The target was the addiction module toxin RelE.

Target sequence: MQTIVELPEFIRASEGLFSDEEKRSLINYLAVHPQSGDLIRGTGGIRKLRWAIQGKGKSGGARVIYYYHNETIPLFLLTAFGKNEKANISPAERNDLAKLTNLLQKHYGDKNE

Starting binder sequence: MKKIKSAEFRPYDGQVEFIIIFDLKNGEYKVKIYIDKSDLEKILKKYKPIIELLFEIFEFLER

The two are predicted to dock like this:
Amino acid sequence: MQTIVELPEFIRASEGLFSDEEKRSLINYLAVHPQSGDLIRGTGGIRKLRWAIQGKGKSGGARVIYYYHNETIPLFLLTAFGKNEKANISPAERNDLAKLTNLLQKHYGDKNE
Amino acid sequence: MKKIKSAEFRPYDGQVEFIIIFDLKNGEYKVKIYIDKSDLEKILKKYKPIIELLFEIFEFLER
């Protein structure tokens, strides 16, 4: 099973978005299916996963932003937001996420060599 | 002063949940790490590189 890490932004964002049971289900699902989210173009490994919120189904649910490379490194839960909050990450957020993935690839690139 | 302020762990279904608070320049940063129940050697091997990477991530986020 995949190692999962919740970063501080995800902890903060998920607090008002998921119940404890919903978060447990999400973590268990990603531990088994880390590649289930759609790749965000130009980010080097960041994925977006739609996740159902209590009673709302997928169309009214949340979006989970995470980084996954392979089984040798943790899957990082980066942030989350409700569909009503915004449709997608901003260009500035995308650039910041790309910088983060460059840091992660640099660190794990040394490990892969 | 880089420092881990606290570390706790508990069972979490088929995993172990670690709750770690880092004490960095701009304040405290909380993370949660979920590691599959495996032999102790595998957990120890993963722990140190994860902690080092988390310090780098938080320094990046502080910018």

All structures and effects on binding described here were computed by a predictive model, and none was measured in a laboratory.

The first design made the replacements Leu54Phe/Glu56Gln in the binder's helix, and predicted affinity was essentially unchanged. Leu54 had only grazed target Val5, Leu7 and Phe76, whereas the larger phenylalanine rested against Val5 and Leu7. Gln56 turned two marginal contacts into packing with target Leu103 and a hydrogen bond to His107. The closer fit brought no evident net benefit, and the starting binder remained the incumbent, the best design so far and the basis for the next.

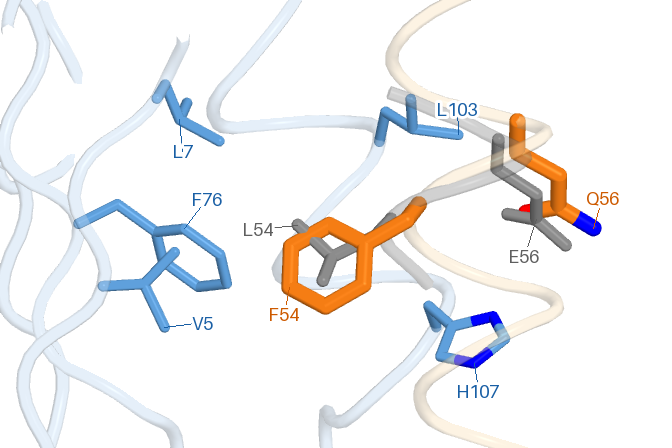
Leu54Phe/Glu56Gln near target Val5, Leu7, Phe76, Leu103 and His107, with old side chains gray, new ones orange and target residues blue. The close-ups each come from a single predicted structure, whose polar contacts are dashed; a bond that most other predictions lack is treated as absent in the text.

With Asp36Asn/Leu54Lys/Phe60Leu, predicted affinity decreased sharply. In the incumbent, Asp36 on the third strand met target Met1, and Phe60 lay against Lys99, Leu100 and Leu103 of a target helix. The new binder could not be placed reliably, so its contacts were unknown. A charged lysine at position 54, facing hydrophobic target residues, was a plausible but unproven cause.

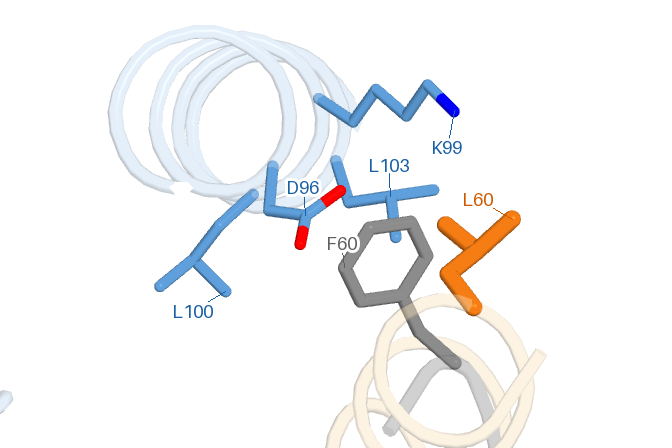
Phe60Leu beside target Asp96, Lys99, Leu100 and Leu103.

Lys30Leu/Ile33Trp, both in the third strand, decreased predicted affinity. Leu30 only brushed target Ile11, against which the lysine had rested, while Trp33 kept the contact with target Val5 and spread to Thr3 and Pro74. Binder Leu54 gained target Phe76, but binder Asp13 lost its salt bridge to target Arg24. Accommodating the bulky indole may have shifted the binder.

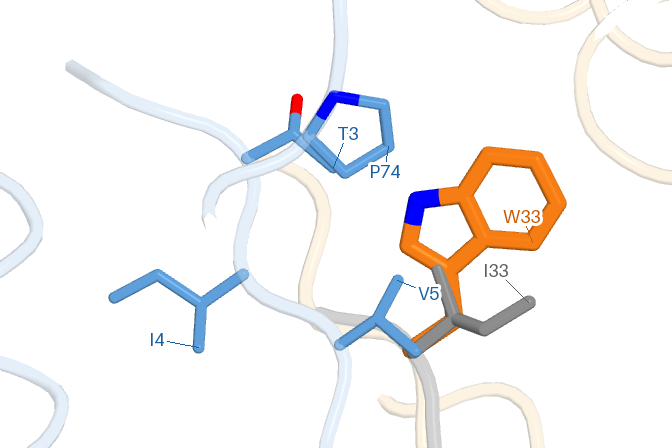
Ile33Trp with target Thr3, Ile4, Val5 and Pro74.

The helix replacements Leu53Tyr/Ile57Val left predicted affinity about level. Leu53 had contacted target Phe76, Leu104, His107 and Tyr108; tyrosine engaged only His107, adding a hydrogen bond to its backbone. The shorter Val57 exchanged target Phe76, Leu100 and Leu104 for Leu103. The new bond may have offset the lost hydrophobic contact, and the incumbent stayed.

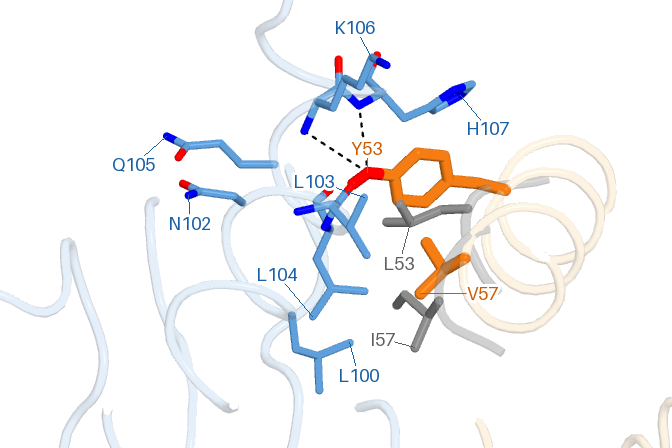
Leu53Tyr/Ile57Val alongside target Leu100, Leu103, Leu104 and His107.

Predicted affinity decreased with Tyr34Gln/Ile57Val. On the third strand, Gln34 preserved the backbone hydrogen bond to target Ile4, the hydrogen bond to Glu6 and contact with Ile4 and Ile27, but lacked the ring's packing against Glu6. Val57 retained only target Leu100, and the salt bridge from binder Asp13 disappeared. Since Val57 had been tolerated in the preceding design, loss of the aromatic ring seemed the likelier cause.

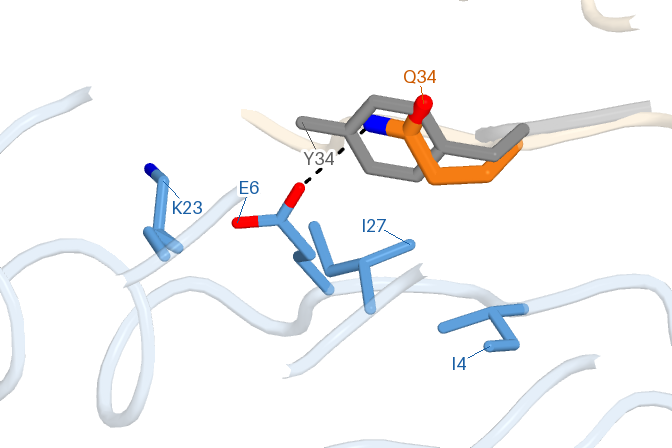
Tyr34Gln among target Ile4, Glu6, Lys23 and Ile27.

The design Lys30Phe/Val31Ile showed a decrease in predicted affinity. Phenylalanine met target Ile11 as lysine had, and Ile31 added target Pro8 to valine's contact with Leu7. These contacts did not explain the result, although two bulkier neighbours may have crowded this end of the binder strand.

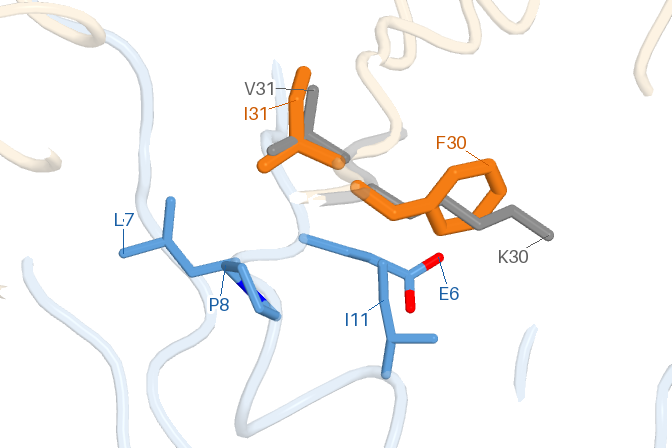
Lys30Phe/Val31Ile opposite target Glu6, Leu7, Pro8 and Ile11.

Leu54Gln/Phe60Val produced a large decrease in predicted affinity. No dependable arrangement of the complex emerged. As in the second design, a polar residue had replaced the leucine near target Val5, Leu7 and Phe76, while a smaller, branched residue had replaced the ring against target Lys99, Leu100 and Leu103. Either change, or both, could have been responsible.

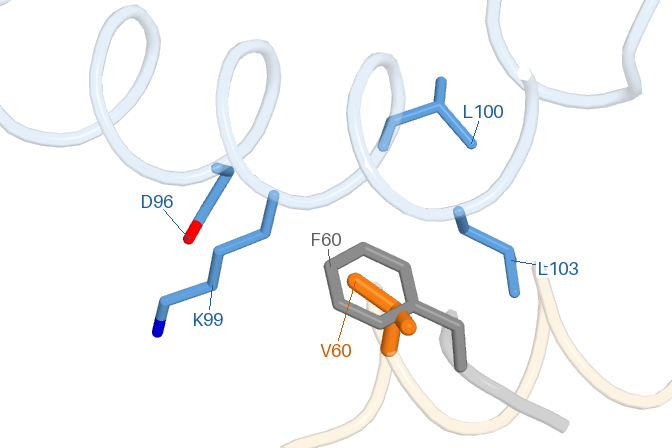
Phe60Val near target Asp96, Lys99, Leu100 and Leu103.

For Asp13Leu/Phe58Tyr, predicted affinity decreased. Leu13, in a binder loop, still touched target Arg24 but could not form aspartate's salt bridge. In the helix, Tyr58 gave up phenylalanine's contact with target Pro8, perhaps because its hydroxyl suited that nonpolar spot poorly. A new hydrogen bond from binder Tyr12 to the Arg24 backbone, and contact between binder Gln15 and target Met1, apparently did not compensate.

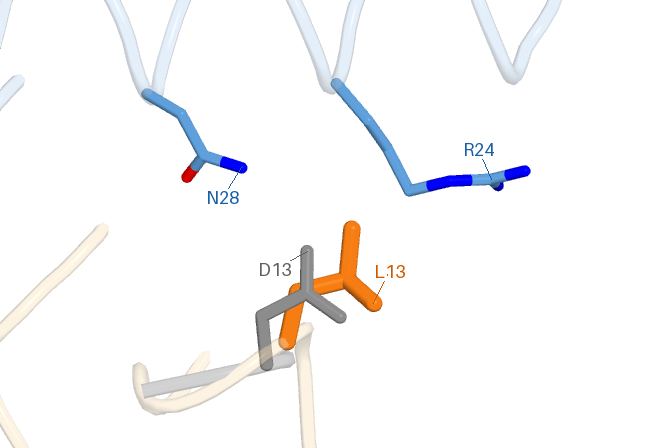
Asp13Leu with target Arg24 and Asn28.

Lys30Met/Phe60Tyr made no appreciable difference to predicted affinity. Methionine kept the contact with target Ile11, suggesting that lysine had contributed its hydrocarbon chain more than its charge. Tyr60 stayed against target Lys99 but lost Leu100 and Leu103, with no evident net cost in this pairing. Neither replacement was carried forward.

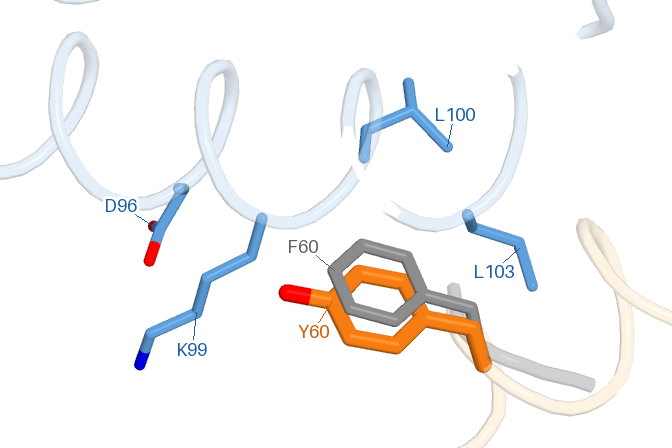
Phe60Tyr beside target Asp96, Lys99, Leu100 and Leu103.

Introducing Tyr12Met/Tyr34Leu decreased predicted affinity. Tyr12, on the first strand, had leaned on target Arg24, whereas methionine found no lasting partner, and the adjacent Asp13 salt bridge was lost. Leu34 kept the backbone bond to target Ile4 but none of tyrosine's side-chain interactions with Ile4, Glu6 and Ile27. Strand pairing alone seemed unable to make up for the two rings.

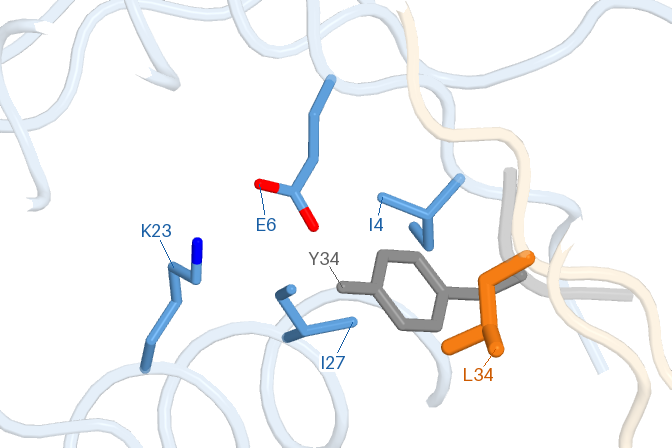
Tyr34Leu among target Ile4, Glu6, Lys23 and Ile27.

With Val31Ala/Phe60Met, predicted affinity increased greatly, and this design became the incumbent. Ala31 surrendered valine's contact with target Leu7 and only skimmed Glu6 and Ile11, while flexible Met60 retained target Lys99, Leu100 and Leu103. Elsewhere, binder Tyr12, Leu54 and Phe58 gained target Ile27, Val5 and Leu7, respectively, although binder Tyr29 loosened from target Pro8. A smaller residue at 31 may have let the surfaces settle together, but its effect could not be separated from that of Met60.

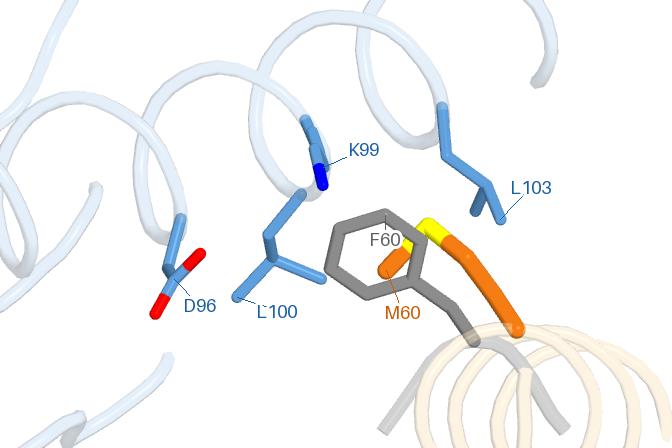
Phe60Met with target Asp96, Lys99, Leu100 and Leu103.

Made on the new incumbent, Tyr12Lys/Tyr34Glu decreased predicted affinity steeply. Lys12 replaced packing against target Arg24 and Ile27 with a positive charge near the arginine. Glu34 kept the backbone pairing but put a carboxylate beside target Glu6, formerly a hydrogen-bond partner. Binder Asp13 also lost packing with target Arg24 and a hydrogen bond to Asn28, and binder Leu54 left target Val5. Repulsion at both replaced sites was the natural inference.

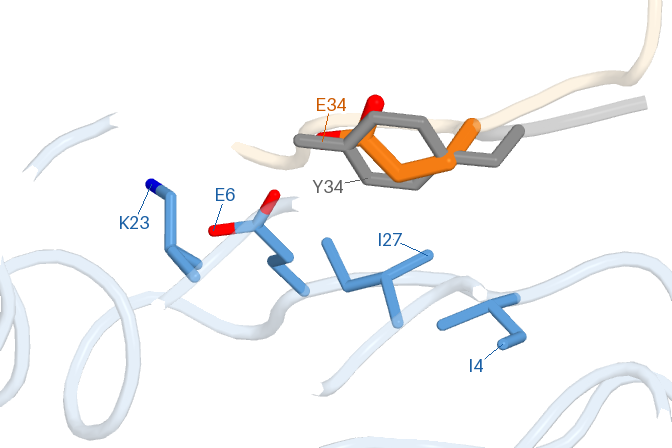
Tyr34Glu near target Ile4, Glu6, Lys23 and Ile27.

Tyr29Trp/Lys30Arg brought a large decrease in predicted affinity. Like tyrosine, Trp29 made only glancing contact with target Pro8, and Arg30 still lay against target Ile11. The only loss was between binder Leu54 and target Val5. Larger groups on the strand may have disturbed the fit, but the contacts did not account for so large an effect.

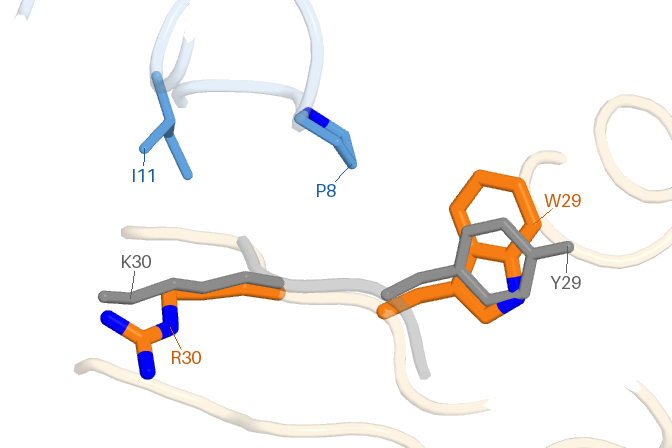
Tyr29Trp/Lys30Arg opposite target Pro8 and Ile11.

Predicted affinity increased with Lys30Leu/Asp36Glu, and both replacements joined the incumbent. Leu30 offered target Ile11 a wholly nonpolar partner. Glu36, one methylene longer than aspartate, kept the contact with target Met1 and added a hydrogen bond to its backbone. Neither could be credited alone, but the result suggested that the earlier decrease with Lys30Leu/Ile33Trp owed more to the tryptophan, or to the different surrounding sequence, than to leucine itself.

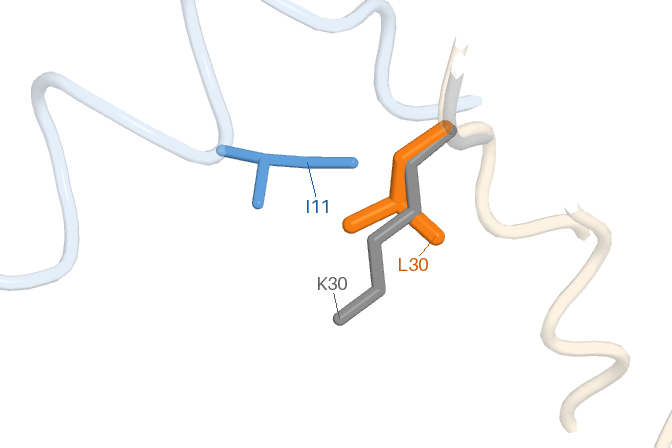
Lys30Leu beside target Ile11.

The design Asp23Lys/Leu53Ile/Glu56Leu increased predicted affinity and took over as the incumbent. Binder position 23, on the second strand, had no persistent target contact before or after. Ile53 held target Leu104 and His107 but released Phe76 and Tyr108, and Leu56 traded a hydrogen bond to His107 for slight contact with that residue and Leu103. Binder Ile57 gained target Leu103. The helices may have seated better, though the contacts gave no clear explanation.

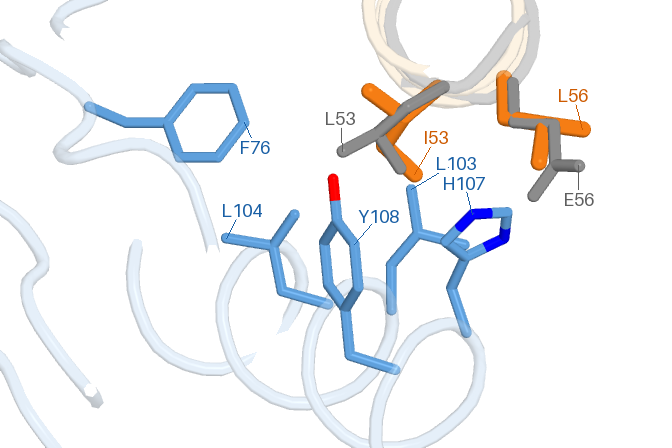
Leu53Ile/Glu56Leu with target Phe76, Leu103, Leu104, His107 and Tyr108.

After Ile50Leu/Phe58Leu in the helix, predicted affinity decreased sharply. The leucines kept their predecessors' respective partners, target Pro74 and Pro8. However, binder Leu54 lost target Val5, and binder Ile57 exchanged target Leu103 for Leu7 and Leu104. This rearrangement suggested that side-chain shape mattered at one or both positions even when hydrophobic character was conserved.

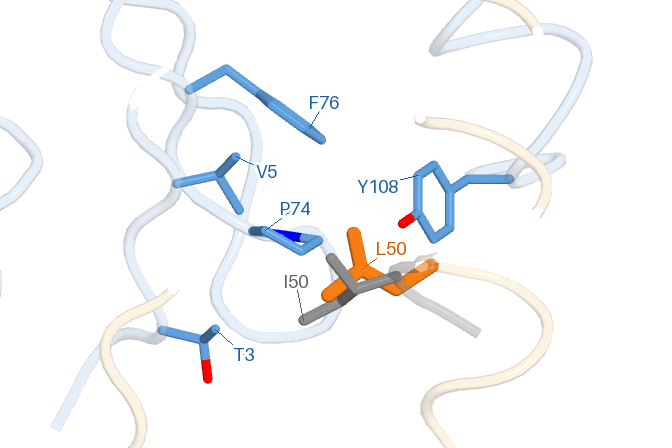
Ile50Leu among target Thr3, Val5, Pro74, Phe76 and Tyr108.

Leu30Tyr/Ile53Leu led to a decrease in predicted affinity. Tyr30 still met target Ile11. The restored Leu53 recovered target Phe76 and Tyr108, while binder Ile57 lost target Leu103, reversing the earlier exchange. That contact may have been worth more than the broader reach of Leu53, or the ring at 30 may have fitted poorly.

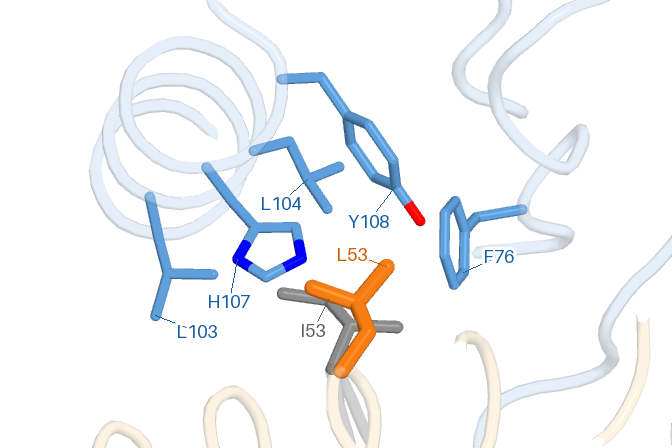
Ile53Leu near target Phe76, Leu103, Leu104, His107 and Tyr108.

With Tyr12Glu/Met60Glu, predicted affinity decreased. Glu12 formed a salt bridge to target Arg24 but forfeited tyrosine's packing against Arg24 and Ile27. Glu60 kept only target Leu103, losing Leu100 and Lys99 despite the lysine's opposite charge. Charge complementarity apparently did not repay the loss of nonpolar contact.

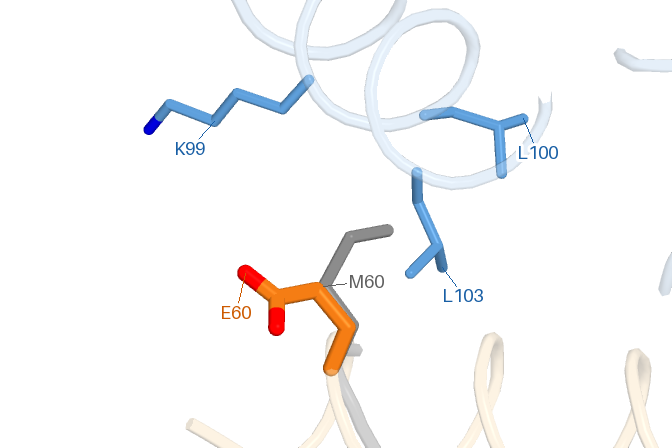
Met60Glu beside target Lys99, Leu100 and Leu103.

The best design overall therefore carried Asp23Lys/Lys30Leu/Val31Ala/Asp36Glu/Leu53Ile/Glu56Leu/Phe60Met. Its predicted affinity was far above that of the starting binder, and its interface was modelled with confidence.

Final binder sequence: MKKIKSAEFRPYDGQVEFIIIFKLKNGEYLAKIYIEKSDLEKILKKYKPIIEILFLIFEMLER

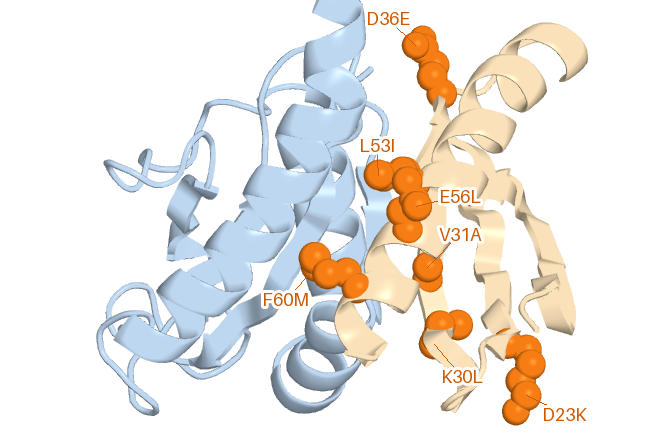
The whole final complex, with the target pale blue, the binder pale orange and side chains that differ from the start shown as orange spheres.

The predictions favored a binder strand paired through the backbones of Lys32 and Tyr34 with target Glu6 and Ile4. Along it they preferred tyrosine at 34, for both its ring and its hydrogen bond, and isoleucine at 33 against target Val5. The best combination also had leucine at 30 against target Ile11, a small alanine at 31, and glutamate at 36 reaching target Met1. Nearby, binder Tyr12 covered target Arg24 and Ile27, while binder Asp13 supplied the arginine's countercharge.

On the binder helix, the predictions favored a hydrophobic face of particular shape: Ile50 against target Pro74, leucine or phenylalanine at 54 against target Val5, Phe58 against target Pro8, and Ile53, Ile57 and Met60 along the target helix from Lys99 to His107.

Because replacements always came in groups, the features to avoid were inferred: polar residues at binder position 54, like charges beside target Arg24 or Glu6, loss of the rings at binder positions 12, 34 and 58, and added bulk at binder positions 29 to 31 and 33. Extra contacts at a single site were a poor guide to predicted affinity, which seemed to depend on the strand, loop and helix all fitting at once.